User: What surface does the binder cover on this target, a TlpA family protein disulfide reductase from Acidobacteriota?

Reply: A patch made mostly of loops and helices, including part of the target's Cys-Pro-Pro-Cys motif. All structures and binding effects here are predicted, and none is measured.

User: The target is MPPIPVVPSRGSDTGVPVPQSATTSQVGWTMLDGRRARPADYRGQVLVLDFWATYCPPCREQTPHLIALQRRYGAQGLQVVGINVGGDEDRPKVAGFVEQYGIQYPLGYPDQAMSELYFSDTSAIPQTYIFDRTGRLAKRFVGYDTSTSTELEQVIKDALSAAAPTD

The starting 65-residue minibinder is SELERLERALRIVREAKFLLSDFRVQKVVAEVFGDESAYNFLRDAFEELNKWDDYLEEEIAKARQ

What does leucine in place of the binder's Ala30 do?

Reply: It is predicted to be very helpful. The starting binder has no reliable placement, whereas this mutant settles with Leu30, in its second helix, against the target's Tyr55. The larger hydrophobic side chain probably reaches a ring that alanine cannot cover. This becomes the working design.

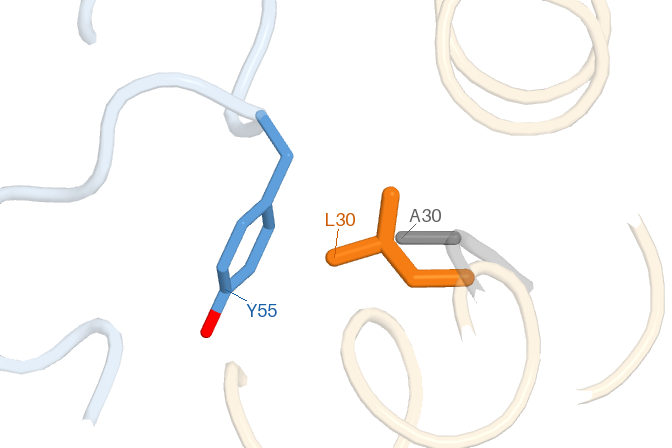
Leucine in place of Ala30 beside the target's Tyr55, with old side chains gray, new ones orange and target residues blue. Each close-up shows one of several predicted models, with close polar atoms joined by dashes; the text goes by what most predictions agree on, which may be fewer bonds.

User: What about lysine in place of Arg14, glutamate in place of Lys17 and isoleucine in place of Leu30?

Reply: The set is predicted to be harmful and is dropped. Lys14 escapes the like-charge encounter Arg14 has with the target's Arg10, Glu17 gains contact with the target's Pro8, and Ile30 still meets its Tyr55. The binder shifts, but these contacts don't explain the setback.

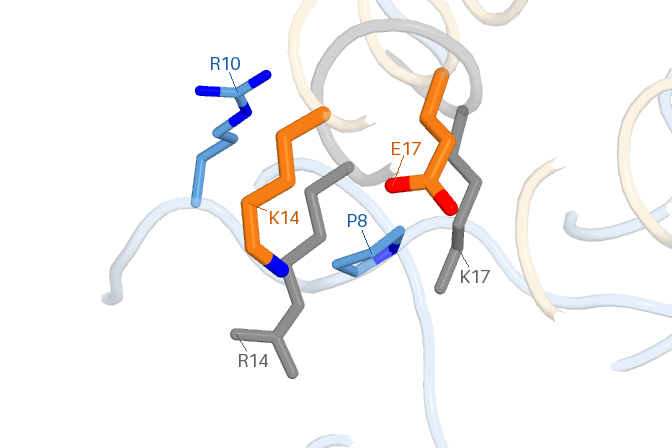
Lysine in place of Arg14 and glutamate in place of Lys17, with the target's Pro8 and Arg10.

User: And arginine in place of Glu57, in the third helix?

Reply: The charge reversal is predicted to be harmless, without benefit. Neither side chain holds a target contact, and the working design stands.

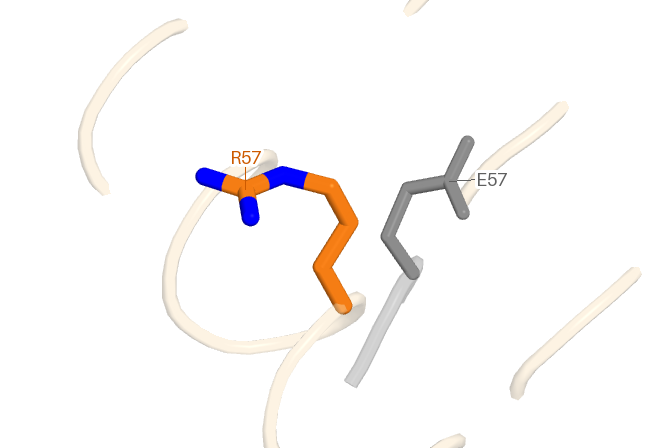
Arginine in place of Glu57, with no target residue near enough to draw.

User: Suppose that mutation comes with methionine in place of both Phe33 and Asp53.

Reply: Together they are predicted to be helpful, and all three enter the working design. The binder repositions: Arg57 now forms a salt bridge with the target's Asp145, and Lys17 hydrogen-bonds to the backbone of its Tyr144. Positions 33 and 53 make no lasting contact before or after. Since arginine alone brings nothing, the methionines may act indirectly.

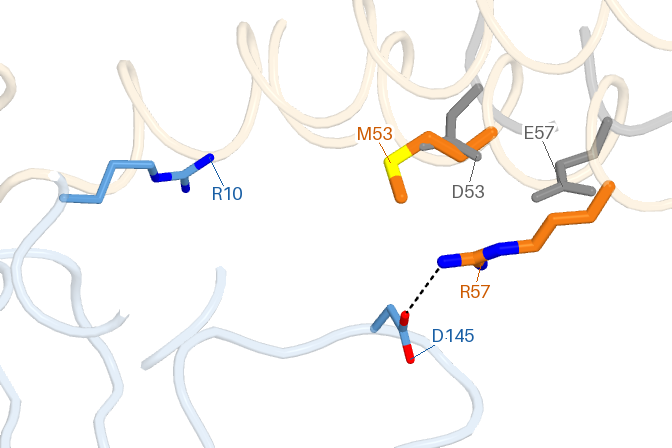
Arginine in place of Glu57 and methionine in place of Asp53, with the target's Arg10 and Asp145.

User: How does tyrosine in place of Phe23 fare?

Reply: It is predicted to be harmless, but isn't adopted. Both rings, in the second helix, nestle among the target's Val85, Phe119, Ser123 and Ile125, and the backbone hydrogen bond to Ser123 persists. Tyrosine adds a backbone-mediated hydrogen bond with the target's Tyr55, to no evident advantage.

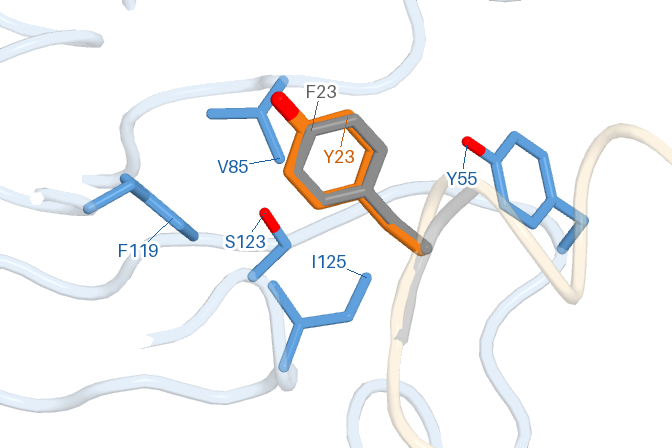
Tyrosine in place of Phe23 among the target's Tyr55, Val85, Phe119, Ser123 and Ile125.

User: And that tyrosine with valine in place of Ser21 and leucine in place of Lys27?

Reply: This is predicted to be very harmful, and is discarded. The mutant has no dependable placement. In the working design, Ser21 lies against the target's Ala124 and bonds backbone to backbone with its Ile125, while Lys27 grazes its Tyr55, Gly86 and Glu89. Tyrosine alone is tolerated, so suspicion falls on the other two; branched valine may crowd the backbone pairing.

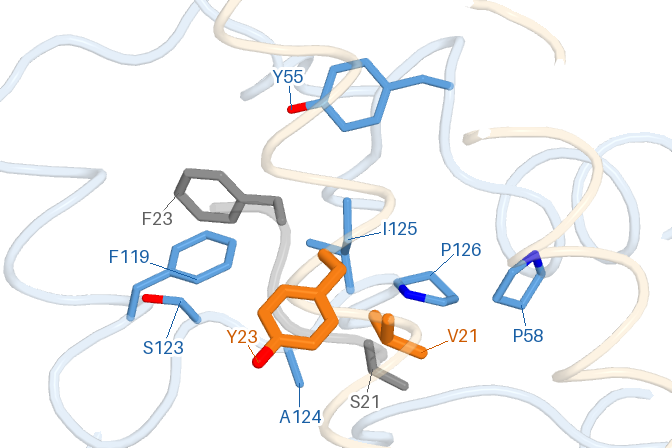
Tyrosine in place of Phe23 and valine in place of Ser21, overlaid on the earlier pose near the target's Phe119, Ser123, Ala124 and Ile125.

User: What about glutamate in place of Asp22 and methionine in place of Arg43?

Reply: The pair is predicted to be severely harmful and is left behind. Loop residue Asp22 ordinarily rests against the target's Ser123, and Arg43, in the third helix, against its Pro57. The mutant cannot be placed with confidence, and either mutation could be responsible.

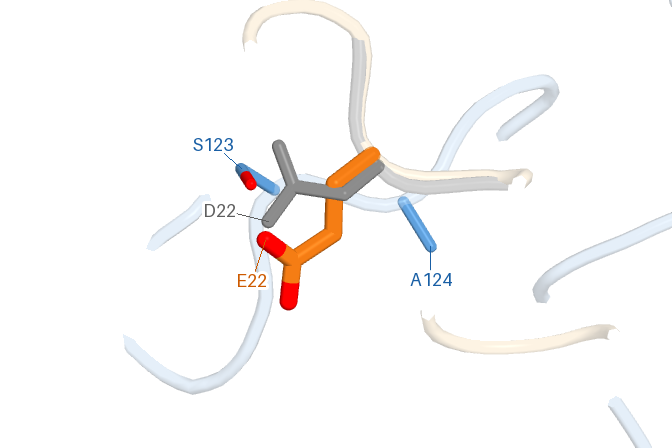
Glutamate in place of Asp22, with the target's Ser123 and Ala124.

User: Proline in place of Asp35, with tyrosine in place of Arg43?

Reply: That is predicted to be strongly harmful, so neither stays. Tyr43 keeps the contact with the target's Pro57, but Pro35 only brushes the target's Lys93, Asp35's salt-bridge partner. Losing that charge pair may contribute.

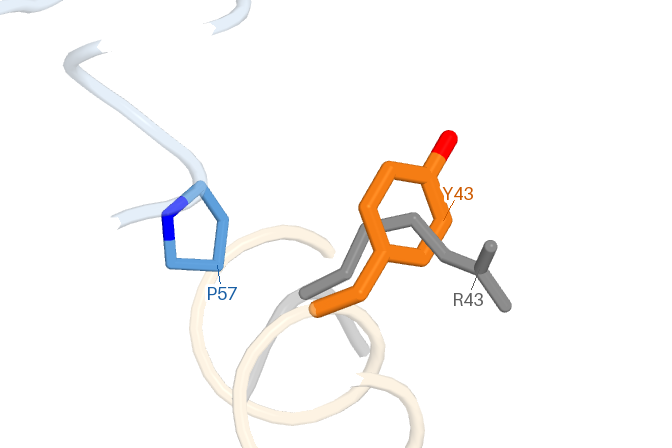
Tyrosine in place of Arg43 beside the target's Pro57.

User: Threonine in place of Asp22, with phenylalanine in place of Leu42?

Reply: This mutant is predicted to be very harmful and is rejected. Its placement is uncertain, leaving no assurance of the old contacts, Asp22 with the target's Ser123 and Leu42 with its Pro57. Aspartate may shape the binder's loop, though neither replacement for it is examined alone.

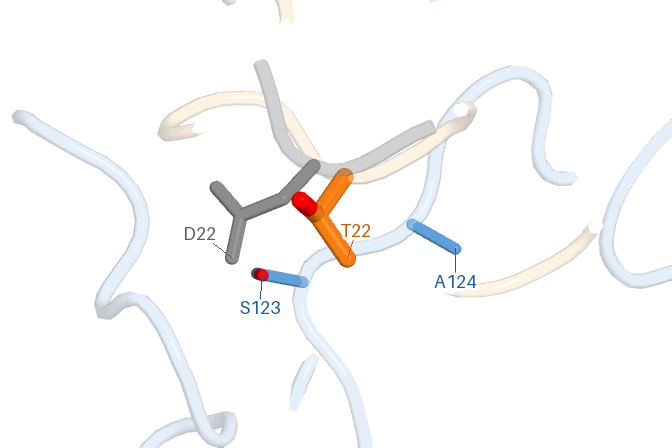
Threonine in place of Asp22, with the target's Ser123 and Ala124.

User: What comes of methionine in place of both Phe23 and Gln26?

Reply: The pair is predicted to be helpful and joins the working design. Met23 retains phenylalanine's contacts. Met26 keeps glutamine's contacts with the target's Tyr55 and Cys56 and also reaches its Ile125, while Lys27 gains a hydrogen bond to the backbone of the target's Gly86. Flexible, nonpolar chains plausibly fit this hydrophobic patch, though the credit can't be divided.

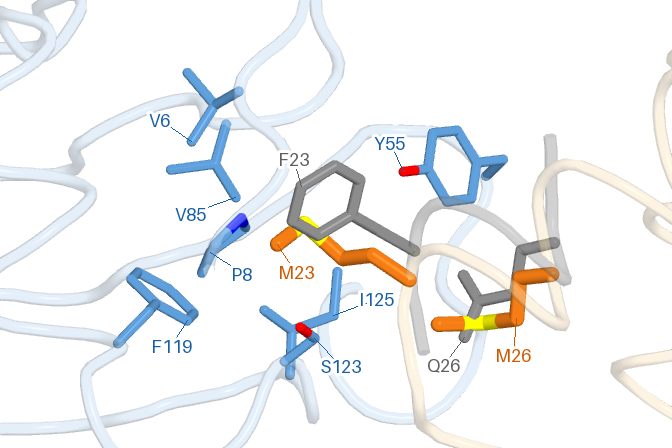
Methionine in place of Phe23 and Gln26, with target residues including Tyr55, Val85, Phe119 and Ile125.

User: Arginine in place of Phe18, methionine in place of Leu19 and asparagine in place of Asp35?

Reply: These are predicted to be harmful and aren't retained. Phe18, in the first helix, covers the target's Thr122, Ala124 and Val142; arginine merely skims Ala124. Neutral Asn35 gives up the salt bridge with the target's Lys93. Either loss could matter, while position 19 has no stable contact either way.

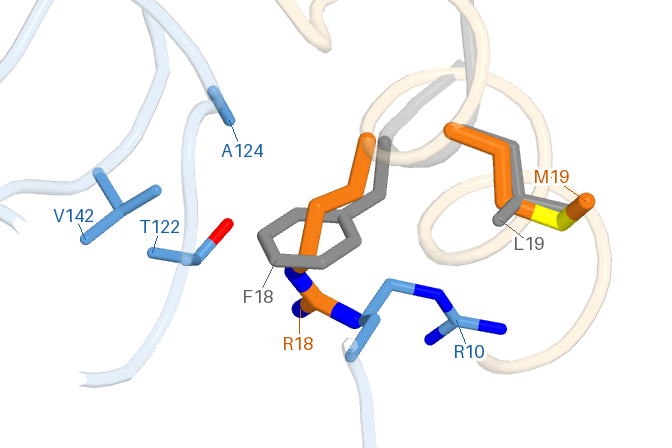
Arginine in place of Phe18 and methionine in place of Leu19, with the target's Arg10, Thr122, Ala124 and Val142.

User: Methionine in place of Lys17, isoleucine in place of Leu19 and alanine in place of Ser37?

Reply: The combination is predicted to be harmless, leaving the working design unchanged. Position 17 loses its hydrogen bond to the target's Tyr144 and Met26 loses touch with its Ile125, but the binder's Asn50 and Asp54 pick up the target's Thr146, perhaps compensating. Positions 19 and 37 remain unengaged.

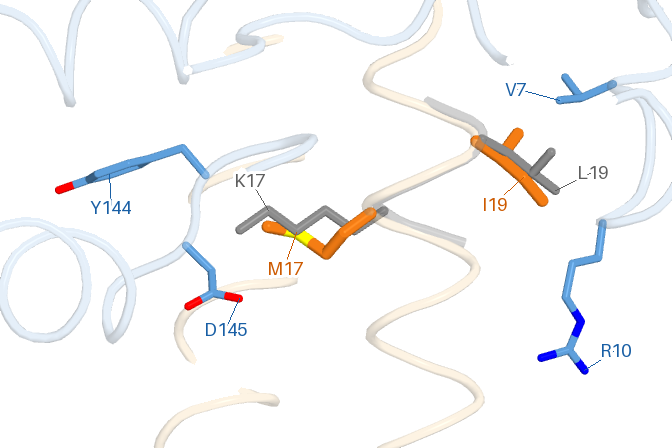
Methionine in place of Lys17 and isoleucine in place of Leu19, with the target's Val7, Arg10, Tyr144 and Asp145.

User: Just lysine in place of Arg14?

Reply: It is predicted to be harmless. Neither first-helix side chain engages the target in this pose, and arginine stays.

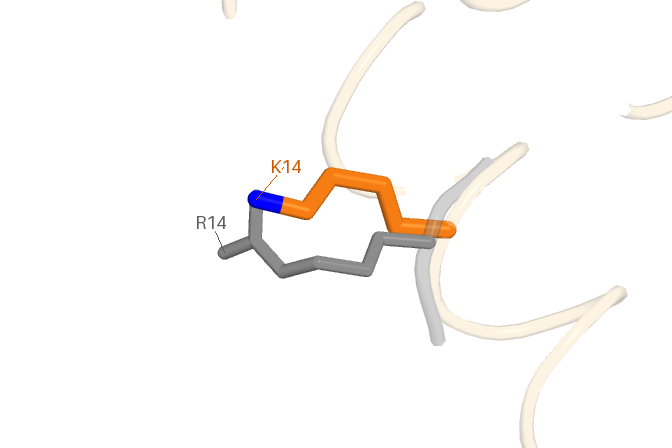
Lysine in place of Arg14, with no target residue within drawing range.

User: Just methionine in place of Lys17?

Reply: This too is predicted to be harmless, and isn't taken up. Met17 leans against the target's Asp145 instead of bonding to its Tyr144. The binder's Asp54 gains a hydrogen bond to the target's Thr146, while Lys27 loses its bond to the target's Gly86. These peripheral bonds appear exchangeable.

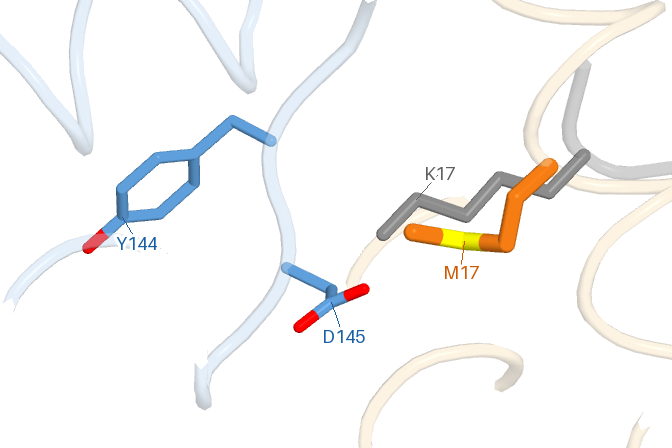
Methionine in place of Lys17, with the target's Tyr144 and Asp145.

User: Phenylalanine in place of Val28?

Reply: The extra bulk is predicted to be harmless, probably because this second-helix position has no persistent target contact with either residue. Valine remains.

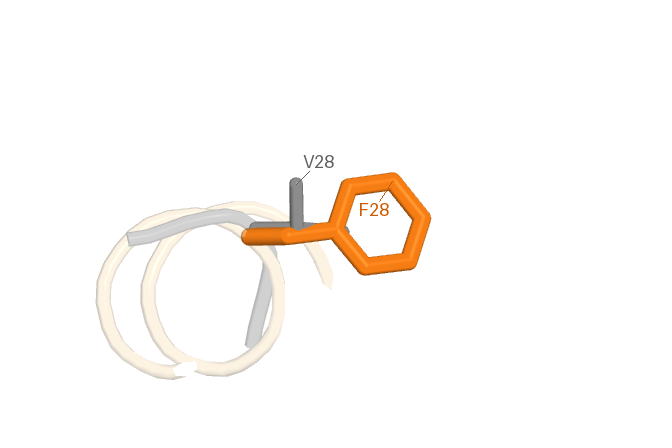
Phenylalanine in place of Val28, with no target residue close enough to show.

User: Tryptophan in place of Ser21, methionine in place of Tyr39 and asparagine in place of Arg57?

Reply: The trio is predicted to be very harmful and is set aside. Trp21 keeps the backbone bond to the target's Ile125 and adds contacts with its Pro58, Ala124, Gly143, Tyr144 and Asp145. Met39, like tyrosine, meets the target's Tyr55, Pro57 and Arg60. However, Asn57 cedes the target's Asp145 to Lys17, which loses its bond to the target's Tyr144, and Phe18 leaves the target's Ala124. Tryptophan may crowd its neighbours, but its effect isn't isolated.

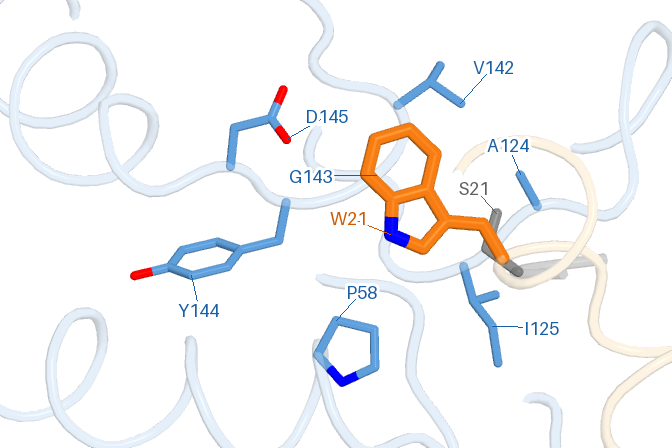
Tryptophan in place of Ser21, with target residues including Pro58, Ala124, Ile125, Tyr144 and Asp145.

User: Which design comes out best?

Reply: The one carrying Met23, Met26, Leu30, Met33, Met53 and Arg57, predicted to be far better than the start, with a confident interface: SELERLERALRIVREAKFLLSDMRVMKVVLEVMGDESAYNFLRDAFEELNKWMDYLREEIAKARQ

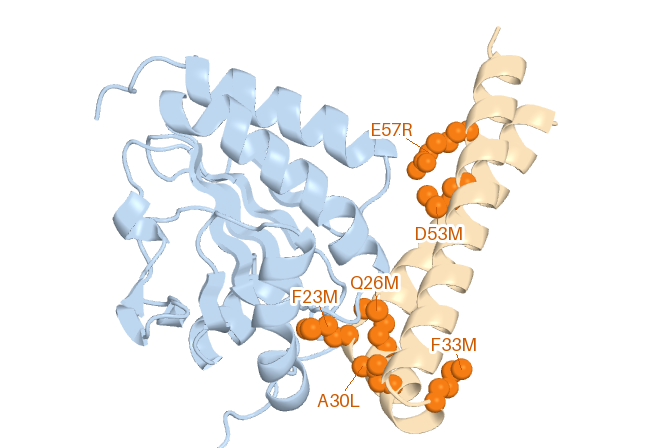
The final complex, target pale blue and binder pale orange, with side chains differing from the start as orange spheres.

User: So what does this target want from a binder?

Reply: The predictions favor hydrophobic cover for the target's Tyr55 from the binder's Leu30, the clearest single gain, alongside Met26 and Tyr39. Binder position 23 suits methionine or an aromatic ring against the target's Val85, Phe119 and Ile125, and Phe18 covers its Ala124 and Val142. The binder's Leu42, Arg43 and Phe46 surround the target's Pro57.

Binder residues 21 and 23 pair with the target's backbone at Ile125 and Ser123. At the edges, the favored designs set Asp35 opposite the target's Lys93 and Arg57 opposite its Asp145.

The predictions argue against enlarging Ser21, replacing Asp22 or Arg43, putting a charge at 18 or removing those salt bridges, although each warning rests on combined mutations.